# A minibinder on the helical surface of DksA

The surface covered by this minibinder was formed by several helices and neighbouring loops of DksA, a bacterial transcription factor that binds RNA polymerase. It mixed acidic and basic side chains with small hydrophobic patches. The binder, 66 residues long, lay against it with two helices.

Target sequence: MSEPITLPEGYQPSEEETYMNDYQLEFFRRRLLAWKNELQQEENHASELLQENDWRQADDVDRASLESDTTLELRTTERYHKLIKKIDEALERIQDGSFGYCDETGEEIGLKRLLARPIATLSIEAKERQERLEKQHRKS

Starting binder sequence: SKEEKIEQVLEQLEIFIDAYESLKEADEADGEEVSEEAKEEREEEKEDILLEIILYRRRLIKYLAQ

Here is the predicted structure of the unmutated complex.
């Protein structure tokens, strides 16, 4: 039985409910699928930027600094594929029940981190610990 | 509703911006020695977040134009 879960209108994951319950998992699944779809559209439809150019001429004030930094990085097909691969891996973690738990310690990654980066596989603590170990193995 | 979608996008943009600023603060705290690989990984994470911000701003603009 693979019925889609209906999310309440305006639903957001909260700390008041069970961590990674069916609603939270469905929220993240929809978020990841939407992100994947947008990345695939960017890769397949370069000319779709003409529609984005119409909003640029509507005088968006903060656009210039953000566009100059990110358009250079958005041009590579390799980056889109790299992100899509990470998204697919996160979707598999939702399917197998491991989403939201740190690969290294098994502890909760946390909603705050996952809302900002739903492809995260390590808690902040585990990531910082790994960075220290890398520093010790590579003397600069 | 359109208004609920706009509010959800604005709320998520705030989350992304806060995460981006936290990564910038971590870079400044790295004034102590951090490996070049860890610095590059953090730069990639910041770039991923900026991409999300761009995509969500495009979505916001589409909702506002409807």
């Amino acid at each position: 039985m693979s019925e889609p879960i209906t999310l309440p209108e305006g639903y957001q994951p909260s700390e008041e409910e069970t961590y990674m319950n069916d609603y939270q998992l469905e929220f993240f699944r929809r978020r990841l699928l939407a992100w994947k779809n947008e990345l695939q559209q960017e890769e397949n439809h370069a000319s779709e930027l003409l529609q984005e150019n119409d909003w640029r001429q509507a005088d968006d004030v903060d656009r210039a600094s953000l566009e100059s930094d990110t358009t250079l990085e958005l041009r590579t097909t390799e980056r889109y594929h790299k992100l899509i691969k990470k998204i697919d891996e996160a979707l598999e973690r939702i399917q197998d029940g491991s989403f939201g738990y740190c690969d290294e310690t098994g502890e909760e990654i946390g909603l705050k981190r996952l809302l900002a980066r739903p492809i995260a596989t390590l808690s902040i603590e585990a990531k910082e610990r790994q960075e220290r170990l890398e520093k010790q193995h590579r003397k600069s | 509703s359109k208004e609920e979608k706009i509010e959800q996008v604005l709320e998520q943009l705030e989350i992304f911006i806060d995460a981006y600023e936290s990564l910038k603060e971590a870079d400044e705290a790295d004034g102590e020695e951090v490996s070049e690989e860890a610095k590059e990984e953090r730069e990639e994470e910041k770039e991923d977040i900026l991409l999300e911000i761009i995509l969500y701003r495009r979505r916001l603009i589409k909702y506002l134009a409807q």

All structures and outcomes here were computed predictions, and no binding was measured experimentally. Each trial introduced mutations into the baseline, the best binder so far, and was compared with it.

## The second helix and the amino terminus

Trial 1 changed leucine 55 to methionine and arginine 58 to lysine, and scored below the baseline. Both sat in the binder's second helix. Methionine kept leucine's contacts with the target's Glu38 and Glu42 and also reached its Leu39. Lysine still paired with the target's Glu42 but lost arginine's contact with the target's Glu52, and the binder shifted. Arginine's broader charged group may have spanned these acids better, although neither mutation was tested alone.

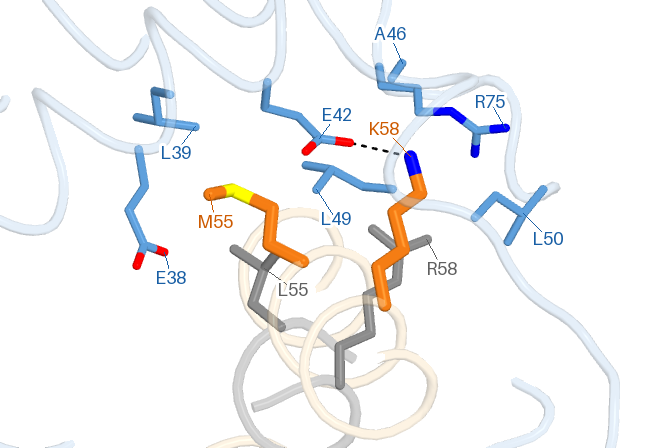
Leucine 55 to methionine and arginine 58 to lysine near the target's Glu38, Leu39 and Glu42, with old side chains gray, new ones orange and target residues blue. In every panel, a dashed line is a polar contact in that particular model; only those that persist from model to model count as bonds in the text.

Trial 2 combined glutamate 4 to arginine, leucine 50 to methionine and glutamate 52 to glycine, and ranked far worse. No reliable binding arrangement was predicted. The binder's Glu4 had rested beside the target's Glu9, Leu50 had only grazed the target, and Glu52 had lain against the target's Trp35 and hydrogen bonded to it. Glycine, which lacks a side chain and destabilizes helices, was a plausible culprit.

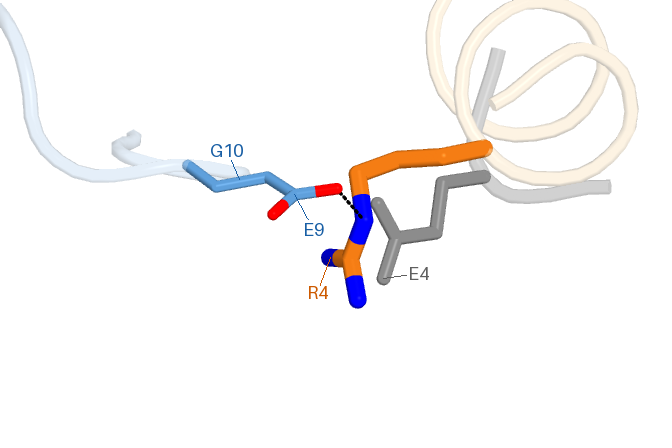
Glutamate 4 to arginine beside the target's Glu9 and Gly10.

In trial 3, glutamate 4 to isoleucine alone scored above the baseline and was kept. Isoleucine, early in the first helix, still touched the target's Glu9 but no longer set one negative charge against another. That relief probably explained the gain, which came even though the binder's Glu45 lost a salt bridge to the target's Lys127.

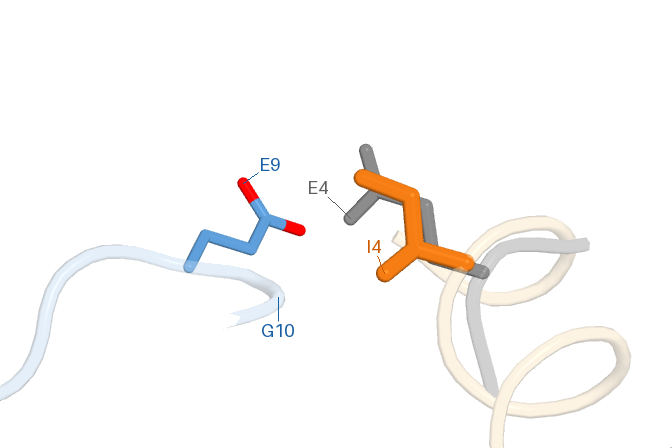
Glutamate 4 to isoleucine beside the target's Glu9 and Gly10.

Trial 4 took isoleucine 4 to glutamine, glutamate 45 to leucine and glutamate 52 to leucine, and fell far below the new baseline. The binder could not be placed with confidence. Its Glu45 had paired with the target's Arg113 and leaned on Arg117. Leucine could supply neither that charge nor the hydrogen bond from position 52 to the target's Trp35, though the change at position 4 may also have contributed.

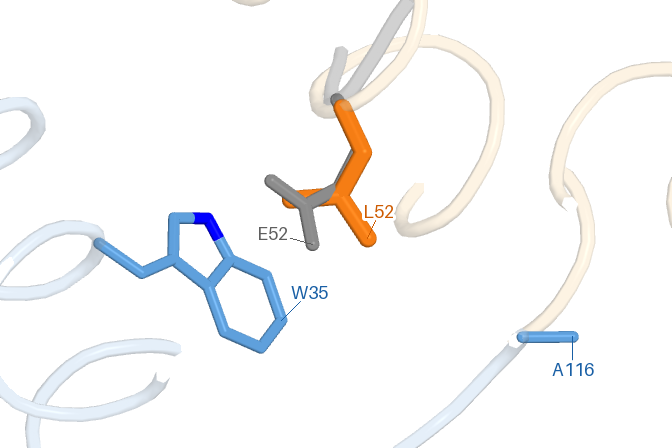
Glutamate 52 to leucine, overlaid on the baseline complex near the target's Trp35 and Ala116.

## Around the connecting loop

Trial 5, alanine 26 to lysine with alanine 38 to threonine, ranked better, and both mutations were carried forward. Neither alanine had made a consistent contact in the baseline. Lys26, in the binder's first helix, formed a salt bridge with the target's Glu128, while Thr38, in the second, settled against its Glu131. The binder's Asp30 also paired with the target's Lys135, despite nearing the like-charged Glu131. Together the longer side chains appeared to extend the interface along this acidic helix.

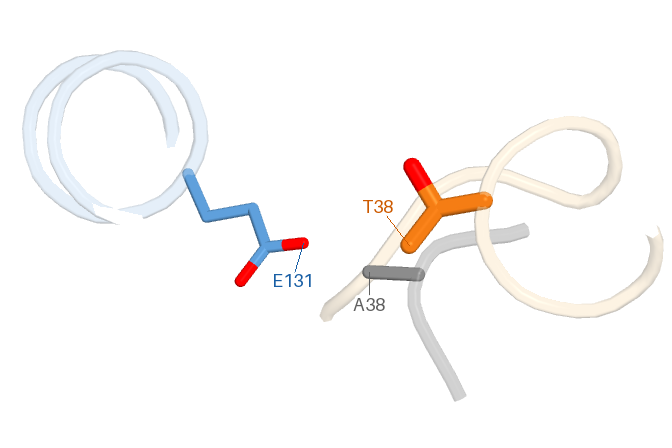
Alanine 38 to threonine beside the target's Glu131.

Glutamate 33 to asparagine and glutamate 52 to glutamine left trial 6 about level with the baseline, and were not kept. In the binder's loop, position 33 lost a backbone hydrogen bond to the target's Arg138 and only brushed its Lys135. Gln52 stayed against the target's Trp35 but gave up the hydrogen bond there and a salt bridge to its Arg31. Those bonds therefore seemed dispensable when a similarly shaped polar side chain remained.

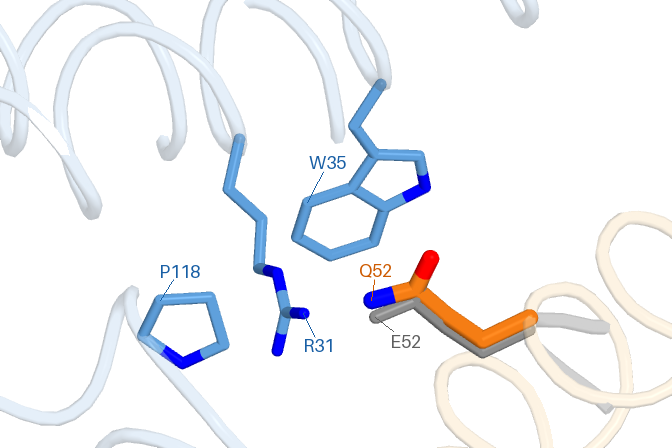
Glutamate 52 to glutamine among the target's Arg31, Trp35 and Pro118.

Trial 7 paired glutamate 33 to isoleucine with glutamate 45 to arginine, and scored far below the baseline. The binder adopted a different orientation, with Ile33 making no lasting contact. Arg45 lost the salt bridge to the target's Arg113 and scarcely reached its Arg117. A positive charge facing these arginines was probably repelled, although the loop mutation could have shared the blame.

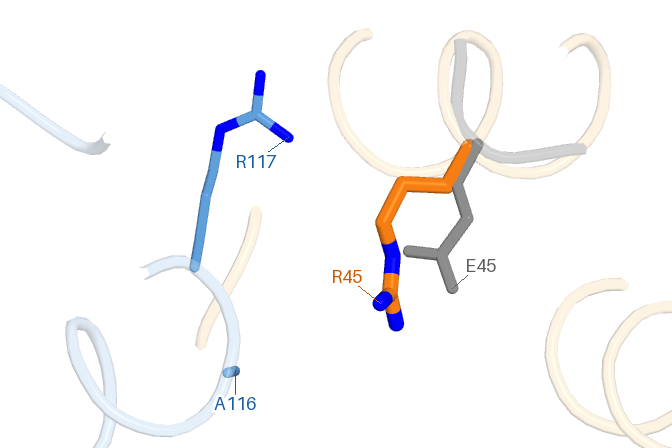
Glutamate 45 to arginine near the target's Ala116 and Arg117, with the earlier binder superimposed on the new arrangement.

## The central patch and its basic rim

Trial 8 changed phenylalanine 16 to isoleucine and leucine 50 to phenylalanine, and ranked worse. Ile16, in the first helix, still rested on the target's Ala116, while Phe50 lost leucine's faint contact with the target's Leu74. The binder shifted and picked up contacts elsewhere, so the contacts offered no clear explanation.

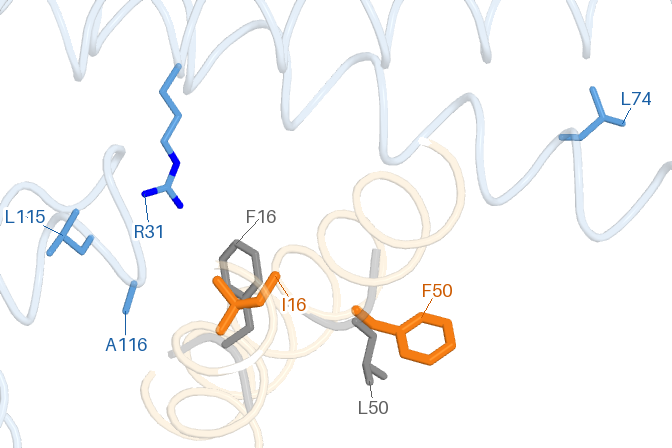
Phenylalanine 16 to isoleucine and leucine 50 to phenylalanine, with the target's Arg31, Leu74, Leu115 and Ala116.

With glutamine 12 to tryptophan and glutamate 45 to tryptophan, trial 9 ranked far worse. The prediction gave no dependable placement. The binder's Gln12 had hydrogen bonded to the target's Arg31 and to the backbone of its Leu115. Bulky rings were unlikely to reproduce either those bonds or Glu45's pairing with the target's Arg113.

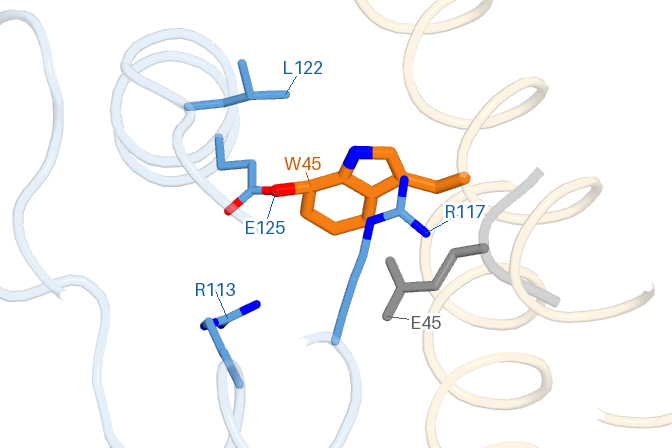
Glutamate 45 to tryptophan near the target's Arg113, Arg117, Leu122 and Glu125.

Trial 10 made one mutation, glutamate 52 to proline, and scored far below the baseline. The binder's position became uncertain, with no assured contact to the target's Arg31 or Trp35. Because glutamine had been tolerated, lost charge was an unlikely explanation. Proline lacks a backbone amide hydrogen and probably distorted the second helix.

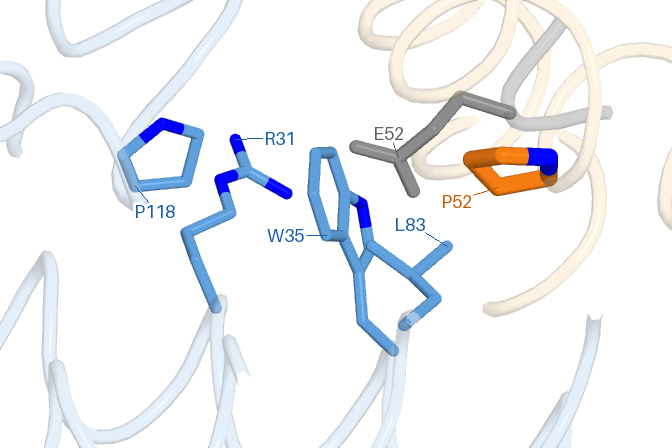
Glutamate 52 to proline near the target's Arg31, Trp35, Leu83 and Pro118.

Trial 11 brought together tyrosine 20 to isoleucine, aspartate 30 to proline and glutamate 44 to lysine, and ranked far worse. No convincing complex emerged. The binder's Tyr20 had made no regular target contact, but Asp30 had paired with the target's Lys135, and Glu44 with its Lys82 and Lys86. Either a proline in the first helix or a charge reversal facing those lysines could have been responsible.

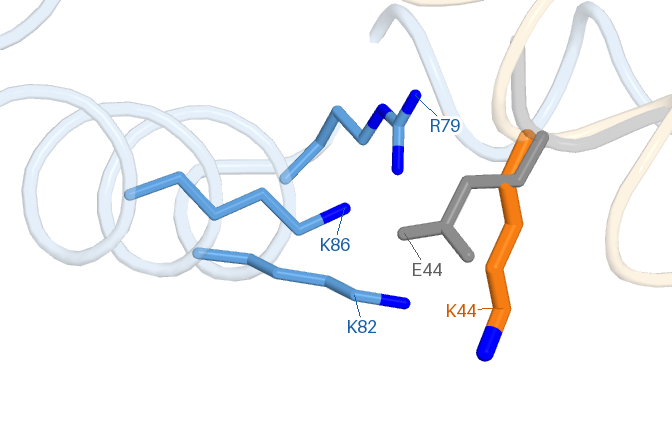
Glutamate 44 to lysine, overlaid on the baseline complex beside the target's Arg79, Lys82 and Lys86.

Arginine 42 to isoleucine, aspartate 48 to glutamate and arginine 58 to leucine put trial 12 far below the baseline. Again the placement was unreliable. The binder's Arg42 and Arg58 had formed salt bridges with the target's Glu131 and Glu42, respectively, which hydrophobic replacements could not do. Its Asp48 had bridged the target's Arg79 and Arg117 next to Leu83. Glutamate kept that charge at a longer reach, but its own effect could not be separated.

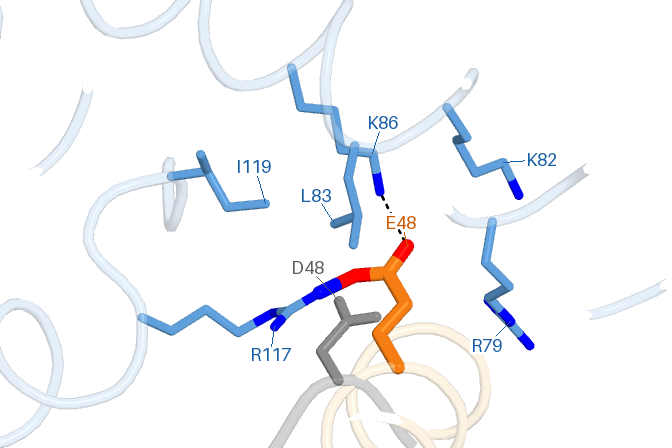
Aspartate 48 to glutamate among the target's Arg79, Leu83 and Arg117.

Trial 13, glutamate 45 to alanine alone, ranked far worse. Alanine still touched the target's Arg117 but could not pair with its Arg113. Nearby contacts rearranged, with the binder's Arg42 switching from the target's Glu131 to Glu128. This isolated mutation suggested that the negative charge mattered, consistent with the poor results of designs carrying leucine, arginine or tryptophan here.

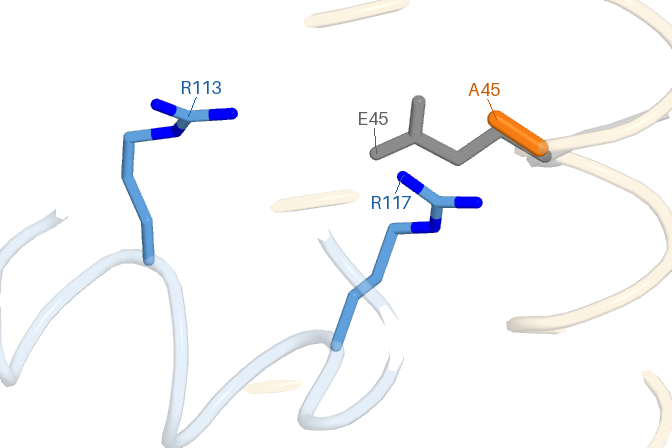
Glutamate 45 to alanine beside the target's Arg113 and Arg117.

## The first helix and the periphery

In trial 14, glutamine 8 to lysine and glutamine 12 to leucine scored far below the baseline. Position 8 made only glancing contacts before and after. Leu12 remained loosely near the target's Arg31 and Leu115 but could not make glutamine's hydrogen bonds, which was the likelier cause of the drop.

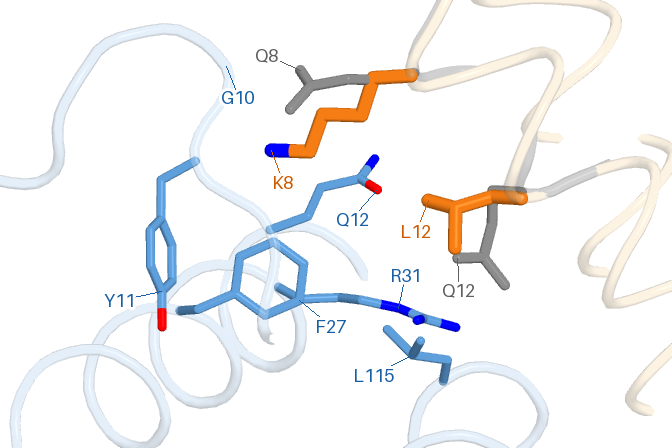
Glutamine 8 to lysine and glutamine 12 to leucine near the target's Tyr11, Gln12, Phe27, Arg31 and Leu115.

Trial 15 combined glutamine 8 to asparagine, glutamate 33 to asparagine and arginine 59 to leucine, and ranked better, becoming the baseline. The binder shifted, and its Asn8 came to rest against the target's Gln12. Asn33 again only skimmed the target's Lys135, Leu59 gave up arginine's salt bridge to the target's Glu38, and Ile4 left the target's Glu9. The new contact at position 8 may have helped, but with these losses the contacts did not fully explain the gain.

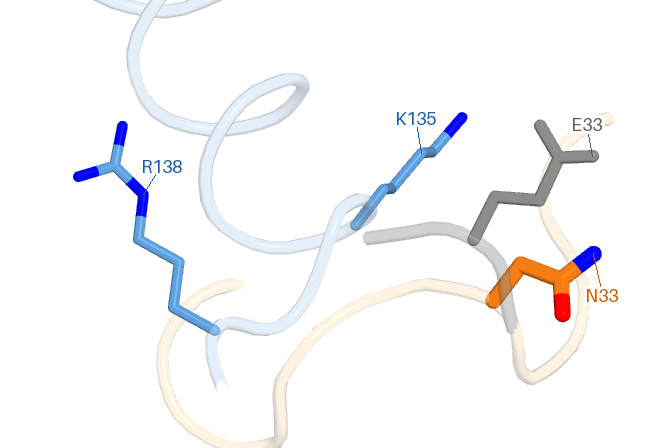
Glutamate 33 to asparagine near the target's Lys135 and Arg138.

Trial 16 changed lysine 2 to arginine, glutamate 40 to alanine and glutamate 43 to glutamine, and scored about the same as the baseline, which was retained. None of these positions engaged the target consistently before or after, which probably accounted for their tolerance.

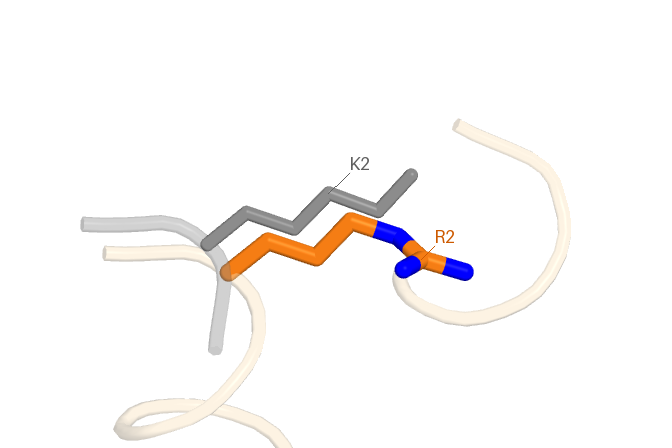
Lysine 2 to arginine, with no target residue close enough to be drawn.

## The whole interface

The best design was that of trial 15, carrying Ile4, Asn8, Lys26, Asn33, Thr38 and Leu59. It ranked far better than the starting binder, and its interface was predicted with confidence.

Final binder sequence: SKEIKIENVLEQLEIFIDAYESLKEKDEADGENVSEETKEEREEEKEDILLEIILYRRLLIKYLAQ

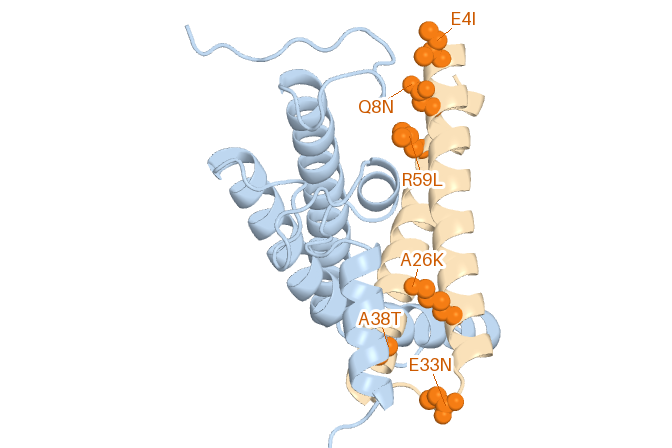
The final complex, with the target pale blue, the binder pale orange and side chains that differ from the start shown as orange spheres.

The predictions favored acidic binder residues facing DksA's basic patch. The clearest case was Glu45, against the target's Arg113 and Arg117, supported by Glu44, Glu47 and Asp48 around the target's Arg79, Lys82 and Lys86. Basic residues at binder positions 26, 42 and 58 complemented the target's Glu128, Glu131 and Glu42, and Thr38 added a hydrogen bond to its Glu134.

Between these charged regions, the favored binders used Gln12 for hydrogen bonds to the target's Arg31 and Leu115, and glutamate or glutamine at position 52 against its Trp35. The binder's Ile15, Phe16, Leu51 and Leu55 supplied hydrophobic contact, and uncharged isoleucine was preferred to glutamate at position 4.

The predictions argued against removing the acid at position 45 or placing proline at position 52. Less certainly, because these mutations came in combinations, they also disfavored positive charges facing the basic patch, hydrophobic replacements for Gln12, and glycine or leucine at position 52.